# Reading a nanobody interface with ribonuclease VapC

The starting design is a nanobody that sits against a largely helical face of the bacterial ribonuclease VapC, mainly through its CDR2 and CDR3 loops. Every structure and outcome here is computed, with nothing measured in a lab.

Target sequence: MLIDAERTALDLDALIADDDEPAIAAITVAELGVGVEVATGRRKQARTAFLDDVVATLPIIDYDLDVARAHTRLLVAVRAAGRPRGAHDLLIAATALATGRIVVTSDRPGFDGLPGVTVRRPG

Starting nanobody: DVQLVESGGGLVQPGGSLRLSCAASGFTSSIRAMGWFRQAPGKEREFIGAIISLFGKAYYAISERGRFTISRDNSKNTLYLQMNSLRPEDTAVYYCAADGRIDGYFDTPSVYDYWGQGTLVTVSS

Backbone model:
């Protein structure tokens, strides 16, 4: 039985952006790293090369106190609304909110209705 | 709609070269990733490589560094696979896939939303 069927279908390409300048939340680096560690052989080489390019090219936004405070506000709102959200989606949203960025993703439902969080499709 | 059309397959002798094309049409937004896969008779579908639009760069599993080269003409939304020094074990149906999620699993078929019908490459004397 799939506990996280939504996650297996989720597009984990959620970037955060300021004026079309892409950045990435630190949690997304961890998610990419899982993909590297579970892979073997030539697949691992390809995934490692991609993760290396991400780390070398994109600004990585750390989870700091400002992000934690934004995260708290989102957690309170989610509890008040009674509509659970994925933990990683909230971390990404909090990172965007704390830094004045928008969330760029092809899968908007994980981010809809979060106060102060703007979502846009890629492209 | 969205369509991917592969072309360029055929019969080639060992040591020969082929260039495959995959023309993409009907997309309303930019394509995040495009990749090549192949499937030999009786085997599982195998990832060759993909171009990720964020960096405009190809990432390979079956390149053997230099035999296979993936490139993309963004003005035509066309993906290419140049195959050199072909061997009988390269005989397979080659598939183009498009609009993959850039989540580090770009070597996995399920992350691609669209697929072509495939083009057969036969390497034989």
């Amino acid at each position: 039985m799939l506990i996280d069927a939504e996650r297996t279908a989720l597009d984990l390409d959620a970037l955060i952006a300021d004026d079309d300048e892409p950045a990435i939340a630190a949690i997304t680096v961890a998610e990419l790293g899982v993909g590297v560690e579970v892979a073997t052989g030539r697949r691992k080489q390809a995934r490692t090369a991609f993760l290396d390019d991400v780390v070398a090219t994109l600004p990585i936004i750390d989870y700091d106190l400002d992000v934690a405070r934004a995260h708290t506000r989102l957690l309170v709102a989610v509890r008040a609304a009674g509509r659970p959200r994925g933990a990683h989606d909230l971390l990404i949203a909090a990172t965007a909110l704390a830094t004045g960025r928008i969330v760029v993703t092809s899968d908007r439902p994980g981010f809809d209705g979060l106060p102060g969080v703007t979502v846009r499709r890629p492209g | 709609d969205v369509q991917l059309v592969e072309s360029g397959g055929g019969l080639v002798q060992p040591g020969g070269s082929l260039r495959l094309s995959c023309a993409a049409s009907g997309f309303t937004s930019s394509i995040r990733a495009m990749g090549w896969f192949r499937q030999a008779p009786g085997k599982e579908r195998e990832f060759i490589g993909a171009i990720i639009s964020l960096f405009g760069k190809a990432y390979y599993a079956i390149s053997e560094r230099g035999r296979f080269t993936i490139s993309r003409d963004n003005s035509k939304n066309t993906l290419y696979l140049q195959m050199n020094s072909l061997r009988p074990e390269d005989t397979a149906v080659y598939y183009c896939a498009a609009d993959g999620r850039i989540d580090g699993y770009f070597d996995t078929p399920s992350v691609y939303d669209y697929w072509g019908q495939g083009t057969l490459v036969t390497v034989s004397s």

Numbering is sequential along each chain, and all mutations are in the binder. In CDR2, Ile52, Phe55 and Tyr59 gather around target Phe50, while Lys57 and Tyr59 hold target Asp53. In CDR3, Phe106 also meets target Phe50, and Asp107 forms a salt bridge with target Arg47.

## Variant 1

Problem: What follows from Arg32 to Gln in CDR1 and Gly104 to Met in CDR3?

Solution: The predicted effect is positive, and this becomes the parent sequence. Position 32 loses its hydrogen bond to target Ser106. Gly104 offered only a backbone hydrogen bond to target Arg47, whereas methionine lies against target Leu32, Arg47 and Phe50. The pose shifts, bringing binder Ile102 onto target Leu12. Added hydrophobic burial may help, though neither mutation is tested alone.

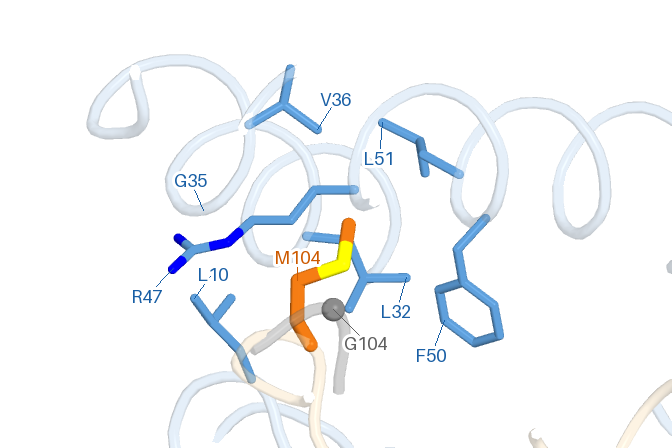
Gly104 to Met, old in gray and new in orange, with target residues including Leu32, Arg47 and Phe50 in blue. Dashes in these pictures mark polar contacts in a single prediction; some don't hold up in repeat predictions, and the text doesn't count them.

## Variant 2

Problem: How do Tyr59 to Arg and Asp107 to Gln fare?

Solution: The variant ranks far worse, with no reliable placement on the target. Tyr59 covered target Ala49 and Phe50 and hydrogen-bonded to Asp53, while Asp107 paired with target Arg43 and Arg47. Losing the ring, the negative charge or both could be responsible.

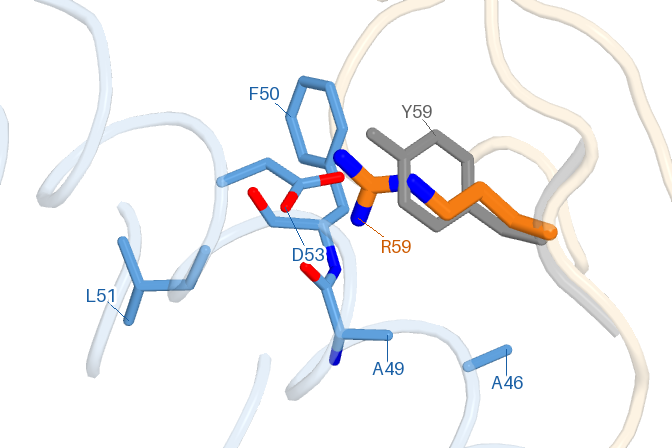
Tyr59 to Arg, overlaid on the parent pose near target Ala49, Phe50 and Asp53.

## Variant 3

Problem: What about Met104 to Glu with Tyr105 to Val?

Solution: These are predicted to impair binding severely, and the pose becomes uncertain. Glutamate would put a charge beside the nonpolar target Leu32 and Phe50, probably a costly burial. Valine also removes the ring that touched target Leu10, Gly35 and Arg47.

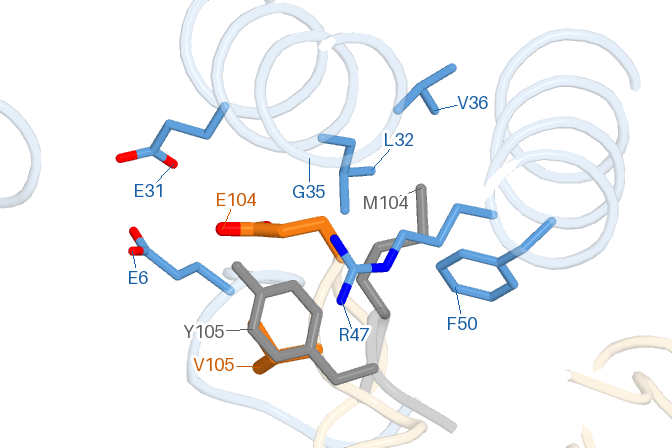
Met104 to Glu and Tyr105 to Val, with target Leu32, Gly35, Arg47 and Phe50.

## Variant 4

Problem: What does Leu54 to Asn do in CDR2?

Solution: Its predicted effect is negative. Leucine rested on target Phe50, but the polar asparagine finds no lasting partner, and binder Lys57 stops packing against target Asp53. New contacts elsewhere do not compensate, suggesting that hydrophobic contact matters here.

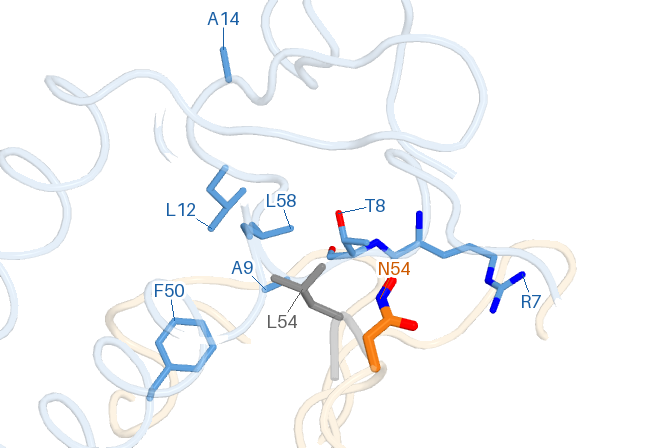
Leu54 to Asn, with target Leu12, Phe50 and Leu58.

## Variant 5

Problem: Where do Tyr105 to Glu and Asp107 to Tyr leave the design?

Solution: It ranks far worse and cannot be docked with confidence. Tyrosine cannot replace the salt bridges from Asp107 to target Arg43 and Arg47. An acid at 105, replacing the ring beside target Leu10 and Gly35, is apparently no substitute.

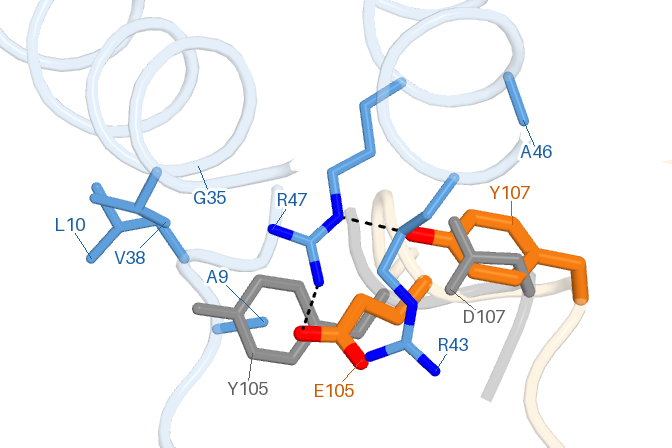
Tyr105 to Glu and Asp107 to Tyr, with target Leu10, Arg43 and Arg47.

## Variant 6

Problem: What happens with Arg101 to Lys, Asp103 to Phe, Met104 to Glu and Asp107 to Tyr?

Solution: The predicted effect is strongly negative, leaving no trustworthy pose. Replacing Asp103 removes a like charge near target Asp11. Any relief is probably outweighed by charging the hydrophobic contact at 104 and neutralizing 107.

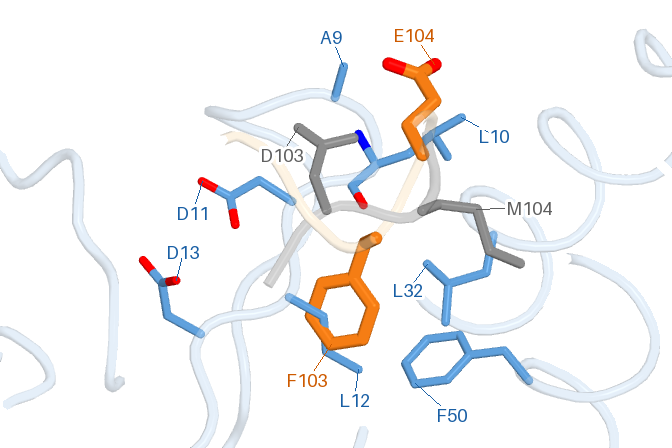
Asp103 to Phe and Met104 to Glu, overlaid on the parent pose near target Asp11, Leu32 and Phe50.

## Variant 7

Problem: How do Phe55 to Val, Arg101 to His, Met104 to Leu and Tyr105 to Trp combine?

Solution: Together they rank far worse. Leu104 keeps methionine's partners, His101 hydrogen-bonds to target Ser106, and Trp105 adds target Arg7. Val55, however, keeps target Phe50 and Asp53 while losing Val54 and Thr57. That reduced coverage of the helix is one plausible cause.

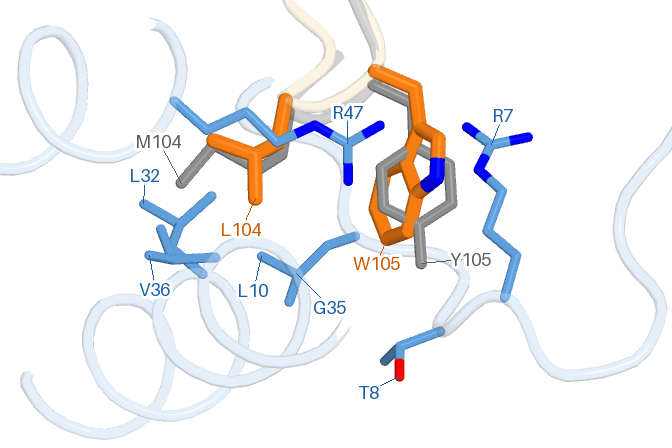
Met104 to Leu and Tyr105 to Trp, with target Arg7, Leu32 and Arg47.

## Variant 8

Problem: What if Leu54 to Asn comes with Ile102 to Leu?

Solution: The pair is predicted to impair binding greatly. Position 54 again lets go of target Phe50. Leu102 touches target Leu12 and Phe50 but lacks isoleucine's backbone hydrogen bond to target Asp13. Since Asn54 alone costs less, the altered branching at 102 seems to add harm.

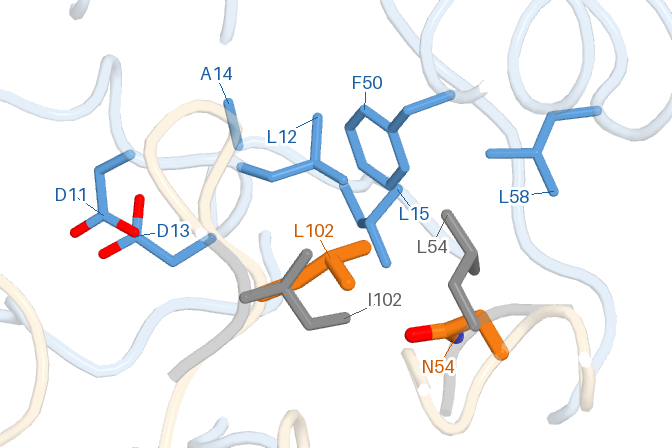
Ile102 to Leu and Leu54 to Asn, with target Leu12, Asp13 and Phe50.

## Variant 9

Problem: What comes of Met104 to Ile alone?

Solution: It is predicted to improve binding and joins the parent sequence. Isoleucine retains target Leu32, Arg47 and Phe50 and adds Gly35, while binder Ile102 now reaches target Phe50. A stiffer, beta-branched side chain may fit this hydrophobic patch more snugly.

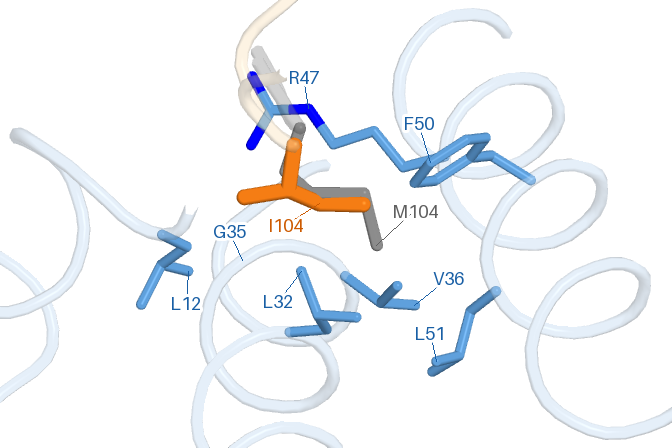
Met104 to Ile, with target Leu32, Gly35, Arg47 and Phe50.

## Variant 10

Problem: How does the design respond to Gln32 to Lys and Thr108 to Glu?

Solution: The predicted effect is about neutral, so the parent sequence stays. Either residue at 32 only grazes the target's C-terminus. Glu108 turns a marginal contact with target Arg47 into a salt bridge, perhaps redundant because binder Asp107 already pairs there.

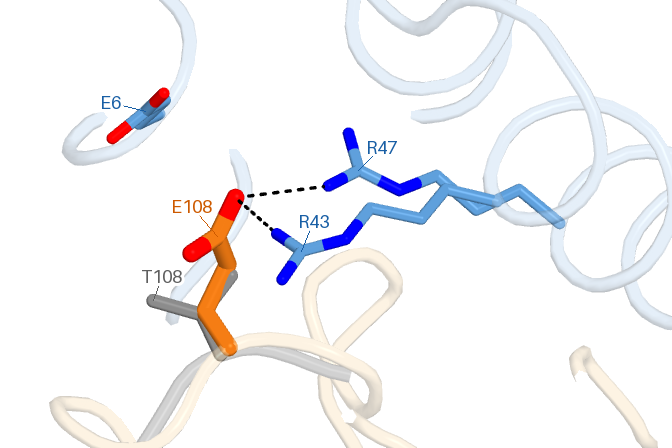
Thr108 to Glu, with target Glu6, Arg43 and Arg47.

## Variant 11

Problem: What results from Phe55 to Val plus Asp107 to Lys?

Solution: The variant ranks far worse, and its placement is unresolved. Lysine would face target Arg43 and Arg47 with a like charge, while valine shortens the side chain spanning target Phe50 to Thr57. Either could contribute.

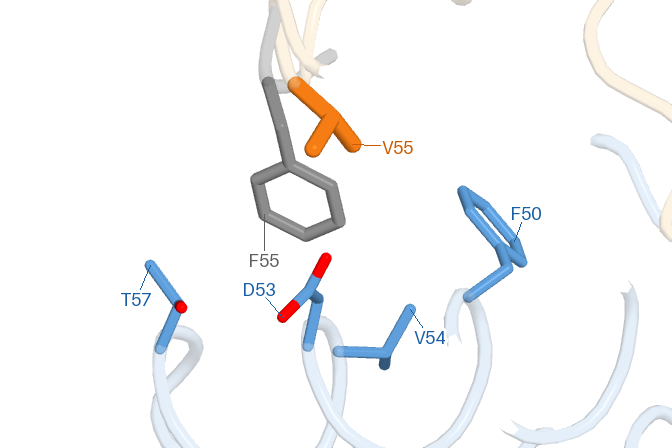
Phe55 to Val, overlaid on the parent pose near target Phe50, Asp53, Val54 and Thr57.

## Variant 12

Problem: What do Asp99 to Ala, Gly100 to Leu, Asp103 to Ser and Tyr105 to Gly do?

Solution: The variant ranks better, and all four enter the parent sequence. Position 99 still has no steady target contact, and Gly105 gives up tyrosine's packing. Glancing contacts at 100 and 103 become hydrogen bonds, from the Leu100 backbone to target Ser106 and from Ser103 to the backbone of target Leu10. Binder Ile104 also pairs backbone to backbone with that leucine. The loop may settle closer, though no single mutation can be credited.

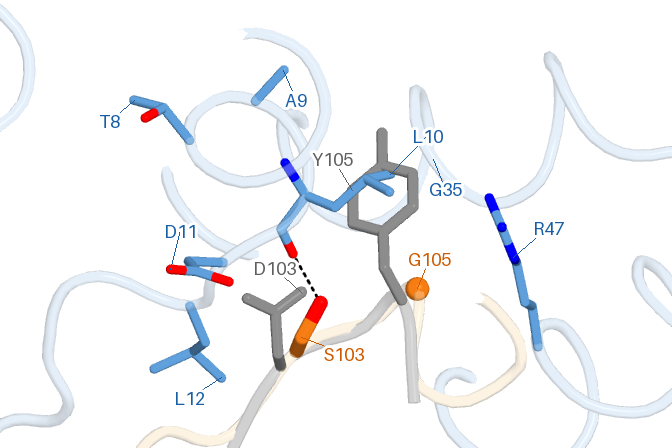
Tyr105 to Gly and Asp103 to Ser, with target Leu10, Asp11 and Arg47.

## Variant 13

Problem: How about Leu54 to Ile, Ile102 to Leu, Asp107 to Asn and Ser110 to Met?

Solution: The predicted effect is sharply negative, without a dependable pose. Leu54 and Ile102 both lay against target Phe50, where branching may matter, and Ser110 only skimmed the target. Asparagine keeps aspartate's shape but lacks the charge that paired with target Arg43 and Arg47.

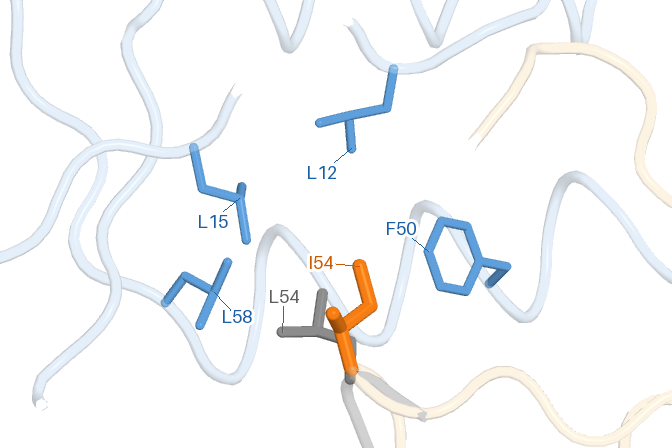
Leu54 to Ile, overlaid on the parent pose near target Leu15 and Phe50.

## Variant 14

Problem: What follows Ile102 to Leu, Ser103 to Thr, Phe106 to Tyr and Asp113 to Tyr?

Solution: This set is predicted to impair binding heavily. Tyr106 would bring a hydroxyl to the contact with target Ala46, Arg47 and Phe50, and Tyr113 forfeits a salt bridge to target Arg7. The other mutations alter residues hydrogen-bonded to target Leu12 and Leu10. With the pose in doubt, the cause remains open.

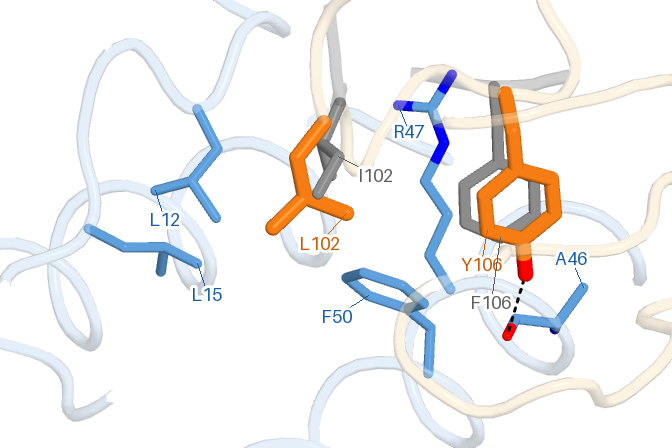
Ile102 to Leu and Phe106 to Tyr, with target Leu12, Ala46 and Phe50.

## Variant 15

Problem: How do Gly105 to Phe and Thr108 to Phe compare with the parent sequence?

Solution: They rank worse. Both rings find partners, including target Leu10 and Gly35 for Phe105 and target Arg7 and Arg43 for Phe108. Yet hydrogen bonds vanish from Thr108 to target Arg47 and from binder Val111 to target Arg7. The bulk may displace the loop.

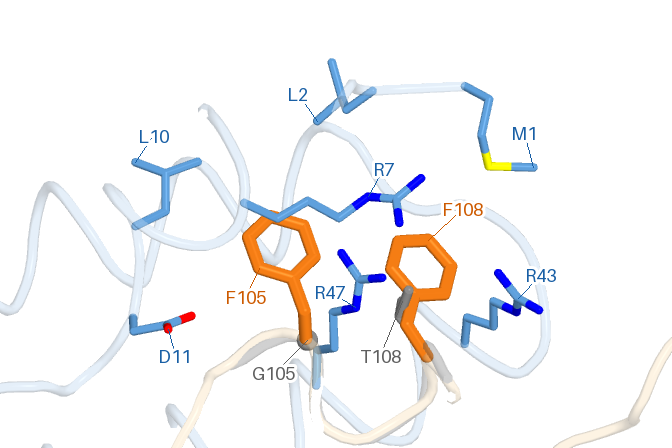
Gly105 to Phe and Thr108 to Phe, with target Arg7, Leu10, Arg43 and Arg47.

## Variant 16

Problem: What happens with Ala33 to Ser, Ser103 to Asp, Ile104 to Gly and Gly105 to Tyr?

Solution: The predicted effect is negative. Position 33 makes no steady contact either way. Gly104 surrenders isoleucine's broad packing, and the loop loses hydrogen bonds to target Leu10 and Leu12. Tyr105 meets target Glu6, Gly35 and Arg47, apparently too little in return.

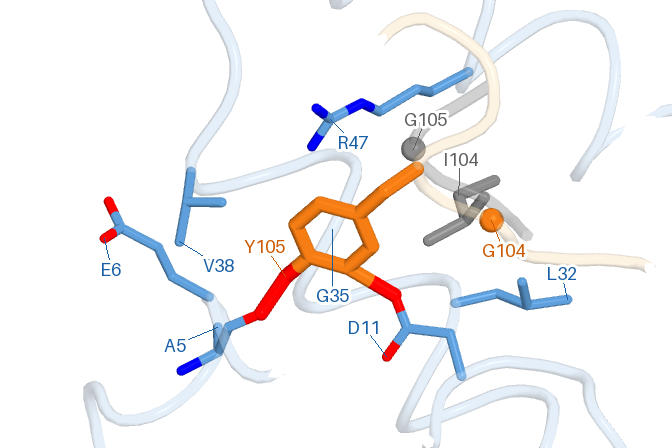
Ile104 to Gly and Gly105 to Tyr, with target Glu6, Leu32, Gly35 and Arg47.

## What this target wants

Variant 12 is the best overall, ranking far better than the start with a confidently predicted interface. It carries Gln32, Ala99, Leu100, Ser103, Ile104 and Gly105.

Final nanobody: DVQLVESGGGLVQPGGSLRLSCAASGFTSSIQAMGWFRQAPGKEREFIGAIISLFGKAYYAISERGRFTISRDNSKNTLYLQMNSLRPEDTAVYYCAAALRISIGFDTPSVYDYWGQGTLVTVSS

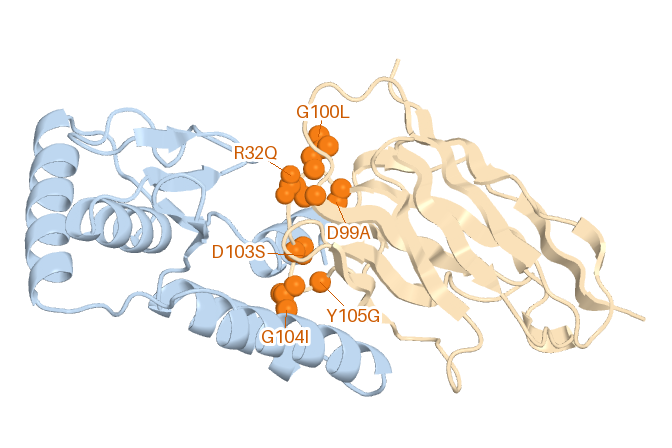
The final complex, with the target pale blue, the binder pale orange and side chains that differ from the start as orange spheres.

The predictions favor surrounding target Phe50 with hydrophobic and aromatic side chains: binder Ile52, Leu54, Phe55, Tyr59, Ile102, Ile104 and Phe106. Single mutations give the clearest evidence, preferring leucine to asparagine at 54 and isoleucine to methionine at 104.

Around that core, they favor complementary charges, with binder Lys57 facing target Asp53, binder Asp107 facing target Arg43 and Arg47, and binder Asp113 facing target Arg7. Small residues at 103 and 105 appear to suit a CDR3 that hydrogen-bonds along the backbone of target Leu10 and Leu12.

They disfavor replacing Asp107, glutamate at 104, valine at 55, leucine at 102, and paired rings at 105 and 108, although each of these appears only in combination.